Designing a minibinder against a pacifastin domain-containing protein

The target is a pacifastin domain-containing protein from Lobosporangium transversale.

Target sequence: MKPCVVLCTMLVASLAAAYPDYSYKRCIKAYGTSSFACDDLCNTCACAPDGLVSTDQACPPYDFKKCKKVKGIGAWPCNAGNNMCRCAPRGVKILVL

Starting binder: PSFEEIGRERRLRRYRREKRMFIRIYILLLDKFAPDLSKEERREAIRIASKIIEKILKKKYLN

Modelled complex:
């Protein structure tokens, strides 16, 4: 198997292993018990004990202007409260801290 | 449905969503960093990576 393919495979496996699990307690701490705008910017989400519940609309492609309108220009909780994100011109950026 | 059944269904939904996301990421990585793969090499690489992603996500969500 080519070295570049091996590196791609190892990278995606590492990302999958490190991707945070869902925690209801963390979700509630970030968002409260009310509904909030999902990370996809077009659905409405709420914390439930074993995952997010959401509406199920097909979302349009990423639009920076819409992201700022829905989420604001600052940092906002994302990935069910596991991360902080912000809107950026080419997509949502995850803030690593 | 019981609380355990609701919980299992939600974990299964999260498993499926993440599997789709990571396979999509893998395909983007292959296309960027290994564009010279033959069709057969690319298909086999995706098959192998999919099995690895499945194993990781099953351990995380499905025991």
């Amino acid at each position: 198997m080519k070295p570049c393919v091996v590196l791609c495979t190892m990278l995606v496996a590492s990302l999958a292993a490190a991707y945070p699990d869902y925690s209801y307690k963390r979700c509630i701490k970030a968002y409260g018990t009310s509904s909030f705008a999902c990370d996809d910017l077009c659905n409405t989400c709420a914390c439930a004990p074993d995952g997010l519940v959401s509406t199920d609309q097909a979302c349009p492609p990423y639009d920076f202007k819409k992201c700022k309108k829905v989420k604001g220009i600052g940092a906002w909780p994302c990935n069910a409260g596991n991360n902080m994100c912000r809107c950026a011109p080419r997509g949502v950026k995850i803030l690593v801290l | 449905p019981s609380f355990e059944e609701i919980g299992r269904e939600r974990r299964l939904r999260r498993y499926r969503r993440e599997k789709r996301m990571f396979i999509r990421i893998y395909i983007l990585l292959l296309d960027k960093f290994a564009p010279d793969l033959s069709k057969e090499e690319r298909r086999e690489a995706i098959r192998i990576a999919s099995k690895i992603i499945e194993k990781i996500l099953k351990k995380k969500y499905l025991n």

All structures and binding effects described here are computed, not measured.

1. Binder Arg10, in the first helix, rests against target Asp50. What does Arg10→Asn do? Prediction: Predicted affinity is essentially unchanged. Asn10 instead hydrogen-bonds to the backbone of target Leu52, perhaps trading one modest contact for another. The starting design remains the current lead.

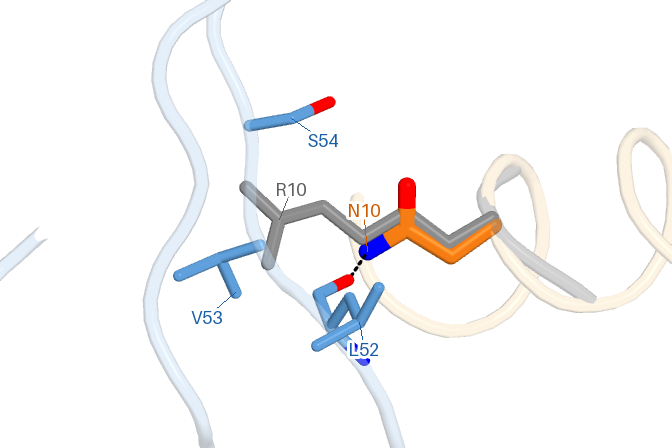
Arg10→Asn near target Leu52, Val53 and Ser54, with the old binder overlaid on the new pose (old side chain gray, new orange, target residues blue). Each close-up shows one of several predicted models, with close polar atoms joined by dashes; the text counts only contacts that most of the models share.

2. Further along that helix, binder Glu18 touches target Tyr19. What if Glu18→Arg reverses its charge? Prediction: The predicted effect is neutral. Arg18 still touches the ring, and binder Lys60 gains a hydrogen bond to the backbone of target Ala17. The ring contact seems to tolerate either charge. The mutation is not kept.

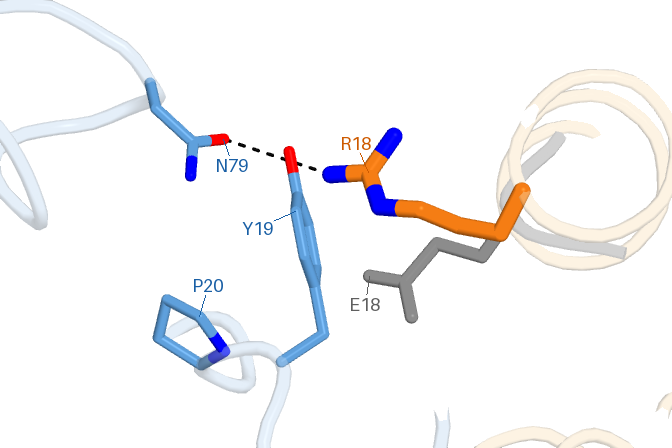
Glu18→Arg with target Tyr19, Pro20 and Asn79.

3. In the binder's C-terminal loop, Tyr61 grazes target Pro20 and Asp21, while Leu62 has no lasting contact. What follows from Tyr61→Arg with Leu62→Phe? Prediction: The modelled interface improves. Arg61 lies against target Tyr22 and uses its backbone to hydrogen-bond with target Asp21 and Tyr22, while Phe62 meets target Tyr19.

The binder shifts, and its Met21 leaves target Tyr19. Binder Ile6 reaches target Asp56, and binder Arg10 gains a salt bridge to target Asp40 and a hydrogen bond to target Ser54. The loop may supply a new anchor, though this step cannot divide the credit. Both mutations enter the current lead.

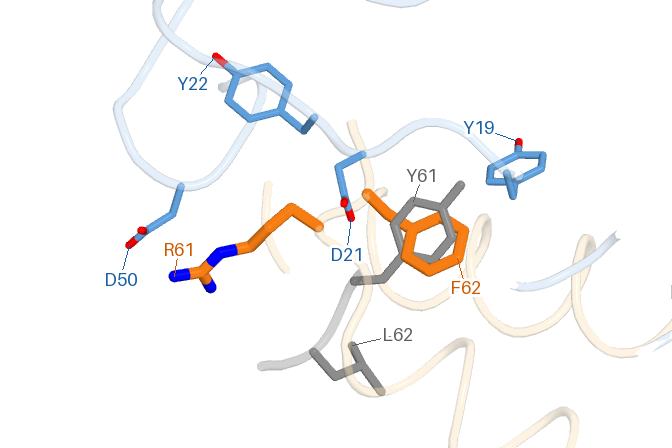
Tyr61→Arg and Leu62→Phe with target Tyr19, Asp21, Tyr22 and Asp50, the old binder overlaid on the new pose.

4. Binder Arg61 now holds target Asp21 and Tyr22. What happens if Arg61→Tyr restores the original residue while Phe62 stays? Prediction: Predicted affinity decreases. Tyr61 finds no stable partner, the pose moves, and binder Ile6 and Arg10 lose their new contacts. This suggests that arginine helps set the arrangement, which Phe62 alone cannot sustain. Arg61 stays.

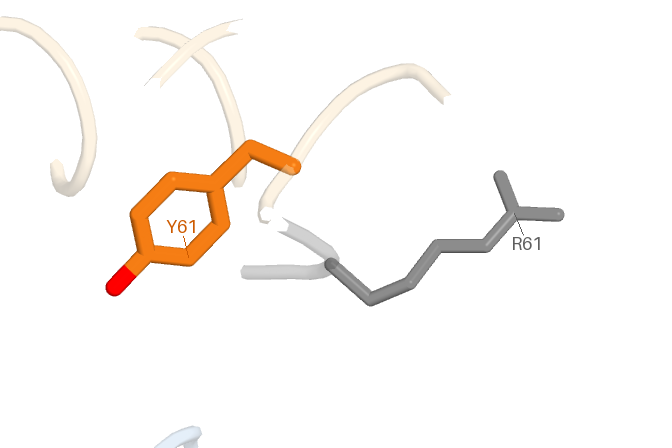
Arg61→Tyr, with the old binder overlaid on the new pose.

5. Binder Leu57, in the second helix, only brushes target Ala16. How does Leu57→His fare? Prediction: The predicted effect is negative. His57 makes no lasting contact, and the binder shifts, separating its Arg10 from target Asp40 and Ser54. A polar ring may fit poorly beside the alanine's methyl group. Leu57 is retained.

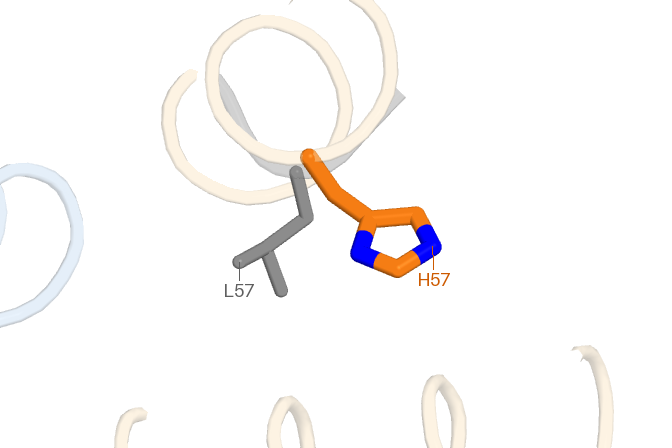
Leu57→His, with the old binder overlaid on the new pose.

6. Neighbouring binder Ile56 sits against Ala13, Ala16 and Ala17 of the target helix. What does Ile56→Leu do? Prediction: This mutation is predicted to diminish binding. Leu56 touches the same alanines, but binder Arg13 loses its salt bridge to target Asp56, binder Arg61 its backbone bond to target Tyr22, and binder Phe62 its contact with target Tyr19. Different branching may subtly alter how the binder sits. Ile56 stays.

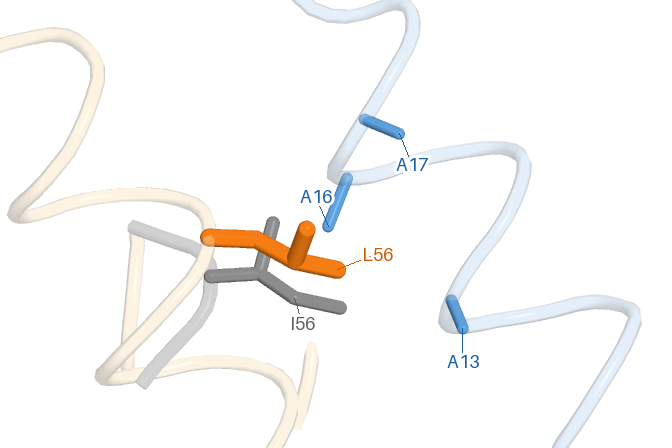
Ile56→Leu with target Ala13, Ala16 and Ala17.

7. Binder Arg11, in the first helix, touches target Gly51 and hydrogen-bonds to the backbone of target Leu52. Binder Ile52, in the second, skims target Thr9 and Ala13. What about Arg11→Phe with Ile52→Arg? Prediction: Predicted affinity is lower. Arg52 contacts target Ala13, Phe11 merely grazes target Asp50, and binder Arg10 loses its bridge to target Asp40. Phenylalanine's inability to replace arginine's hydrogen bond may matter, but neither mutation is tested alone. Both are dropped.

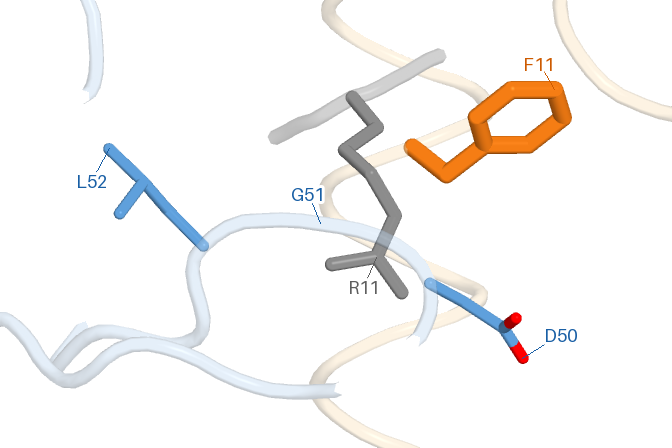
Arg11→Phe with target Asp50, Gly51 and Leu52.

8. In the current lead, binder Glu18 both touches and hydrogen-bonds to target Tyr19. What comes of Glu18→Gln, similar in shape but uncharged? Prediction: Predicted affinity increases. Gln18 stays against the ring without the hydrogen bond, and binder Arg14 loses its bond to target Asn79. These contacts do not explain the gain, and removing the negative charge with arginine brought none in the starting design. Gln18 is carried forward.

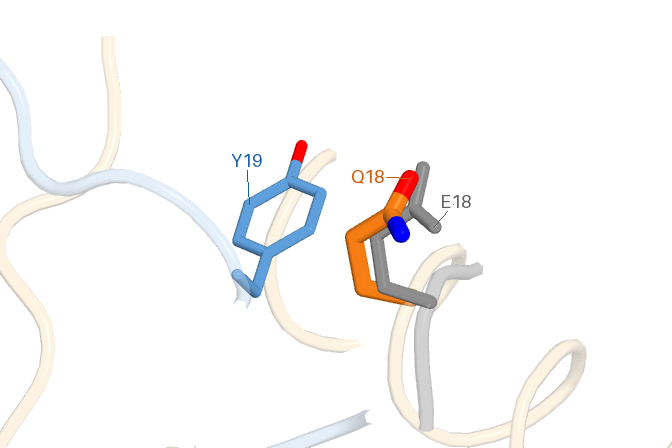
Glu18→Gln with target Tyr19.

9. Binder Phe62 leans on target Tyr19. How does the design respond to Phe62→Ser? Prediction: The modelled interface deteriorates sharply. Ser62 only skims target Asp21 and Tyr22, while binder Arg10 and Arg11 lose their links to target Asp40 and Leu52, respectively. A small polar group probably cannot replace the contact between aromatic rings. Phe62 stays.

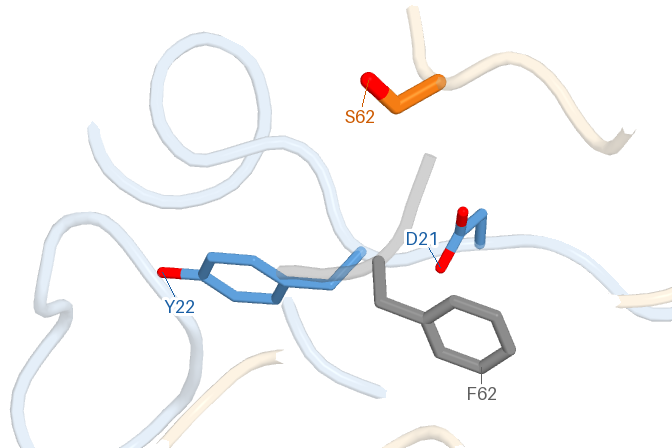
Phe62→Ser with target Asp21 and Tyr22, the old binder overlaid on the new pose.

10. Binder Arg10 forms salt bridges with target Asp40 and Asp56 and a hydrogen bond with target Ser54. Binder Glu41, in the second helix, has no regular target partner. What do Arg10→Tyr and Glu41→Leu do together? Prediction: The predicted effect is strongly negative. The pose changes, Tyr10 settles against target Gly51 and Leu52, and Leu41 remains unengaged. Losing a positive charge beside the aspartates is a likely cause, though Leu41 may contribute. Neither is kept.

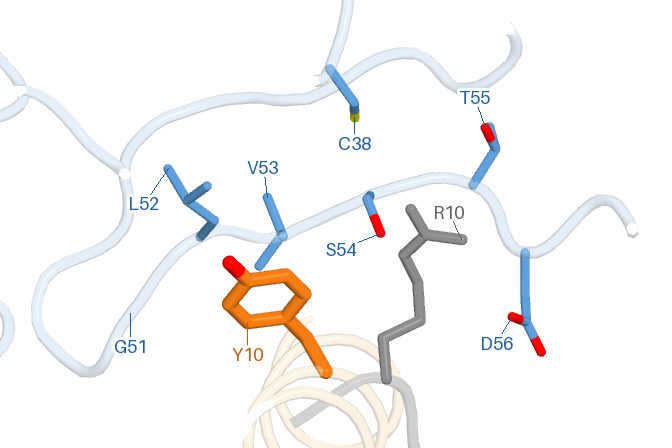
Arg10→Tyr with target residues including Gly51, Leu52, Ser54 and Asp56.

11. Binder Ala34, between the helices, lightly touches target Cys4 and Val5. Binder Lys60, in the terminal loop, lies against target Ala17 and Tyr19 and hydrogen-bonds to their backbones. What results from Ala34→Leu with Lys60→Asn? Prediction: Predicted affinity is much lower. Leu34 makes fuller contact with the same partners, but Asn60 hardly reaches the target and the binder shifts. Asparagine may be too short to replace lysine, although the bulkier Leu34 could also displace the binder. The current lead stands.

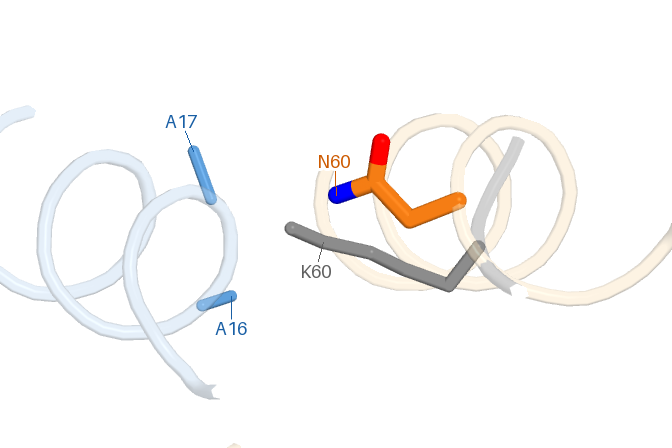
Lys60→Asn with target Ala16 and Ala17, the old binder overlaid on the new pose.

12. Binder Phe22, in the first helix, covers target Val12, Leu15, Ala16 and Tyr19. What is the effect of Phe22→Ser? Prediction: The mutation is predicted to boost binding. Ser22 only brushes target Val12 and Ala16, and nothing new forms elsewhere, so the contacts leave the gain unexplained. One possibility is that the large ring crowds this spot. Ser22 joins the current lead.

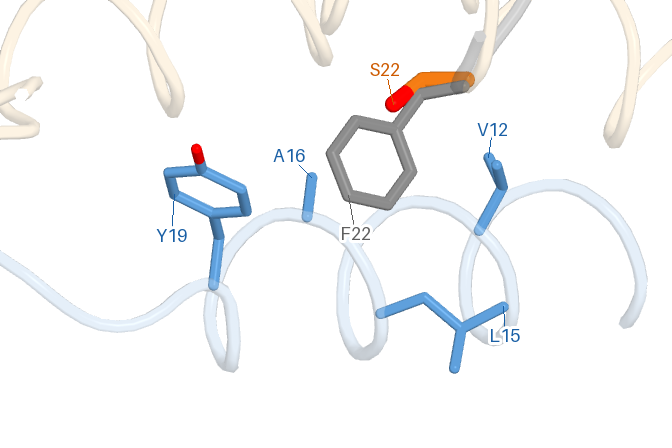
Phe22→Ser with target Val12, Leu15, Ala16 and Tyr19.

13. Binder Ser22 grazes target Val12 and Ala16. Binder Arg61 now engages target Asp21 and Tyr22, hydrogen-bonds to the backbone of target Pro49 and forms a salt bridge with target Asp50. How do Ser22→Phe and Arg61→Val fare? Prediction: Predicted affinity decreases steeply. Phe22 regains its former contacts, Val61 holds none, and binder Arg10 loses its salt bridges. Step 12 already counts against Phe22, and losing arginine's reach and charge probably adds to the cost. Both mutations are discarded.

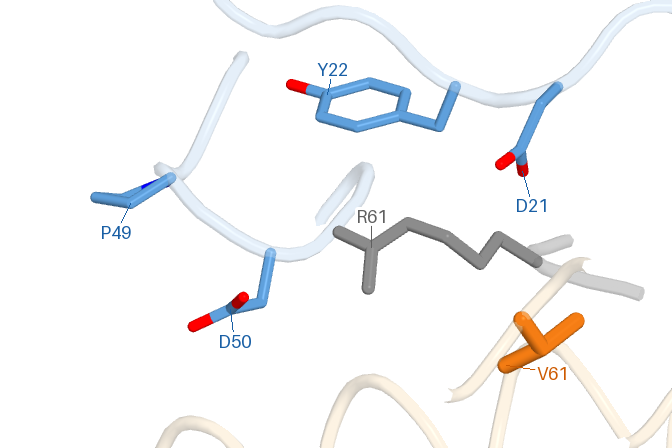
Arg61→Val with target Asp21, Tyr22, Pro49 and Asp50.

14. Binder Gln18 rests on target Tyr19. What if Gln18→Leu makes it hydrophobic? Prediction: Predicted affinity holds about level. Leu18 keeps the ring contact, suggesting that the amide is dispensable, while binder Arg61 loses its salt bridge to target Asp50. The current lead keeps Gln18.

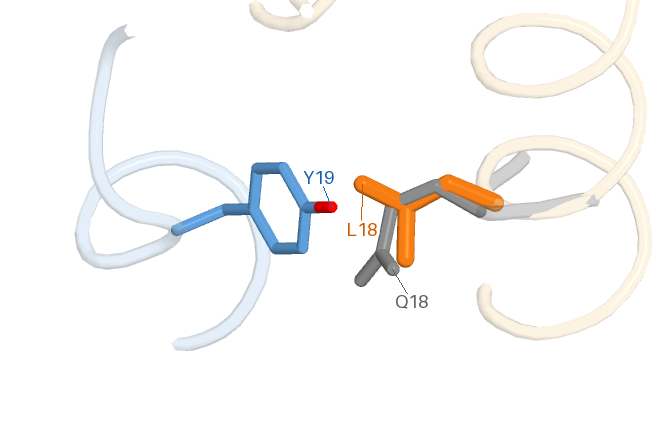
Gln18→Leu with target Tyr19.

15. Binder Phe62 also lies against target Tyr19. What does Phe62→Ile, a swap for a branched hydrophobic side chain, do? Prediction: It is predicted to diminish binding greatly. Ile62 still touches the ring, but binder Arg61 no longer rests against target Asp21, and binder Asn63 loses its backbone hydrogen bond to target Leu52. Together with step 9, this suggests that a flat aromatic side chain helps position the loop. Phe62 is retained.

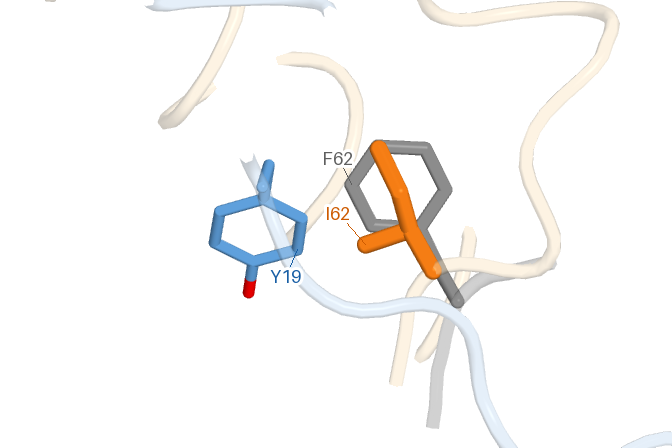
Phe62→Ile with target Tyr19.

16. Binder Tyr26, in the first helix, contacts target Cys8, Thr9 and Val12 and hydrogen-bonds to that threonine. Binder Leu37, in the connecting loop, touches target Lys2 and Val5. What follows from Tyr26→Arg with Leu37→His? Prediction: The modelled interface deteriorates severely. The variant cannot be placed reliably, so its contacts are unknown. More polar side chains may disrupt this largely hydrophobic patch, but neither mutation can be singled out. Both are dropped.

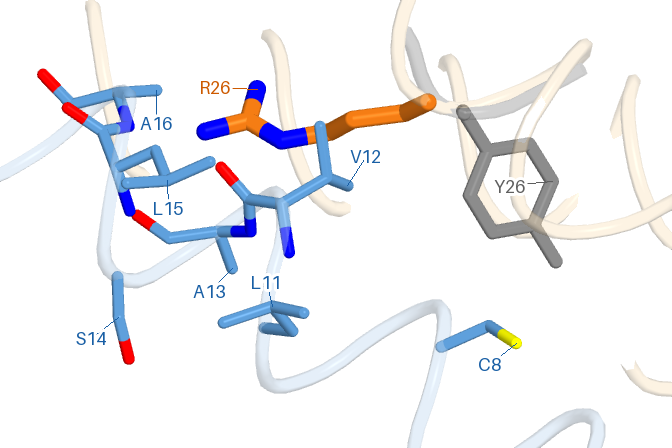
Tyr26→Arg with target residues including Cys8, Leu11 and Val12, the variant overlaid on the earlier design's pose.

The best design comes from step 12 and carries Glu18→Gln, Phe22→Ser, Tyr61→Arg and Leu62→Phe. Its predicted affinity is far higher than the starting binder's, and its interface is modelled with confidence.

Final binder: PSFEEIGRERRLRRYRRQKRMSIRIYILLLDKFAPDLSKEERREAIRIASKIIEKILKKKRFN

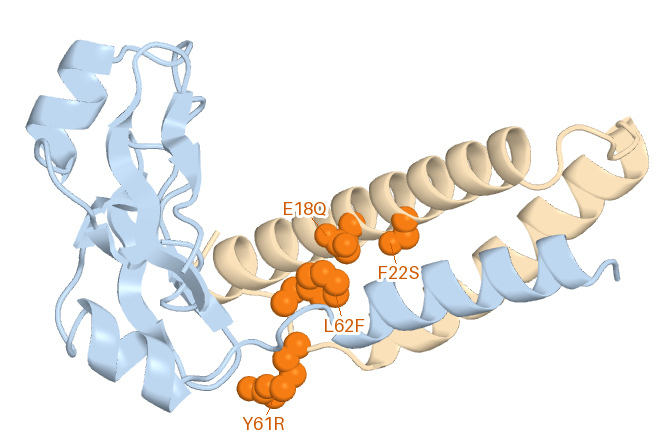
The final complex, with the target pale blue, the binder pale orange and side chains that differ from the start as orange spheres.

Against this target, the predictions favor a largely hydrophobic face along the target helix from Val5 to Ala17. Binder Tyr26, Leu29, Leu30, Phe33, Leu37, Ile53, Ile56 and Leu57 supply it, though only the last two are tested individually. Long, positively charged side chains suit the target's aspartates and exposed backbone: binder Arg10 and Arg13 at the target's Asp40 and Asp56 patch, binder Arg11 at target Leu52, and binder Lys60 and Arg61 around target Asp21.

Near target Tyr19, the predictions prefer an aromatic ring at binder position 62, glutamine or leucine at 18, and small serine over phenylalanine at 22. They argue against serine or isoleucine at 62, tyrosine at 61, leucine at 56 and histidine at 57. Less certainly, because the evidence comes from paired mutations, they also discourage removing the positive charges at 10, 11 and 60 in this pose, or making positions 26 and 37 more polar.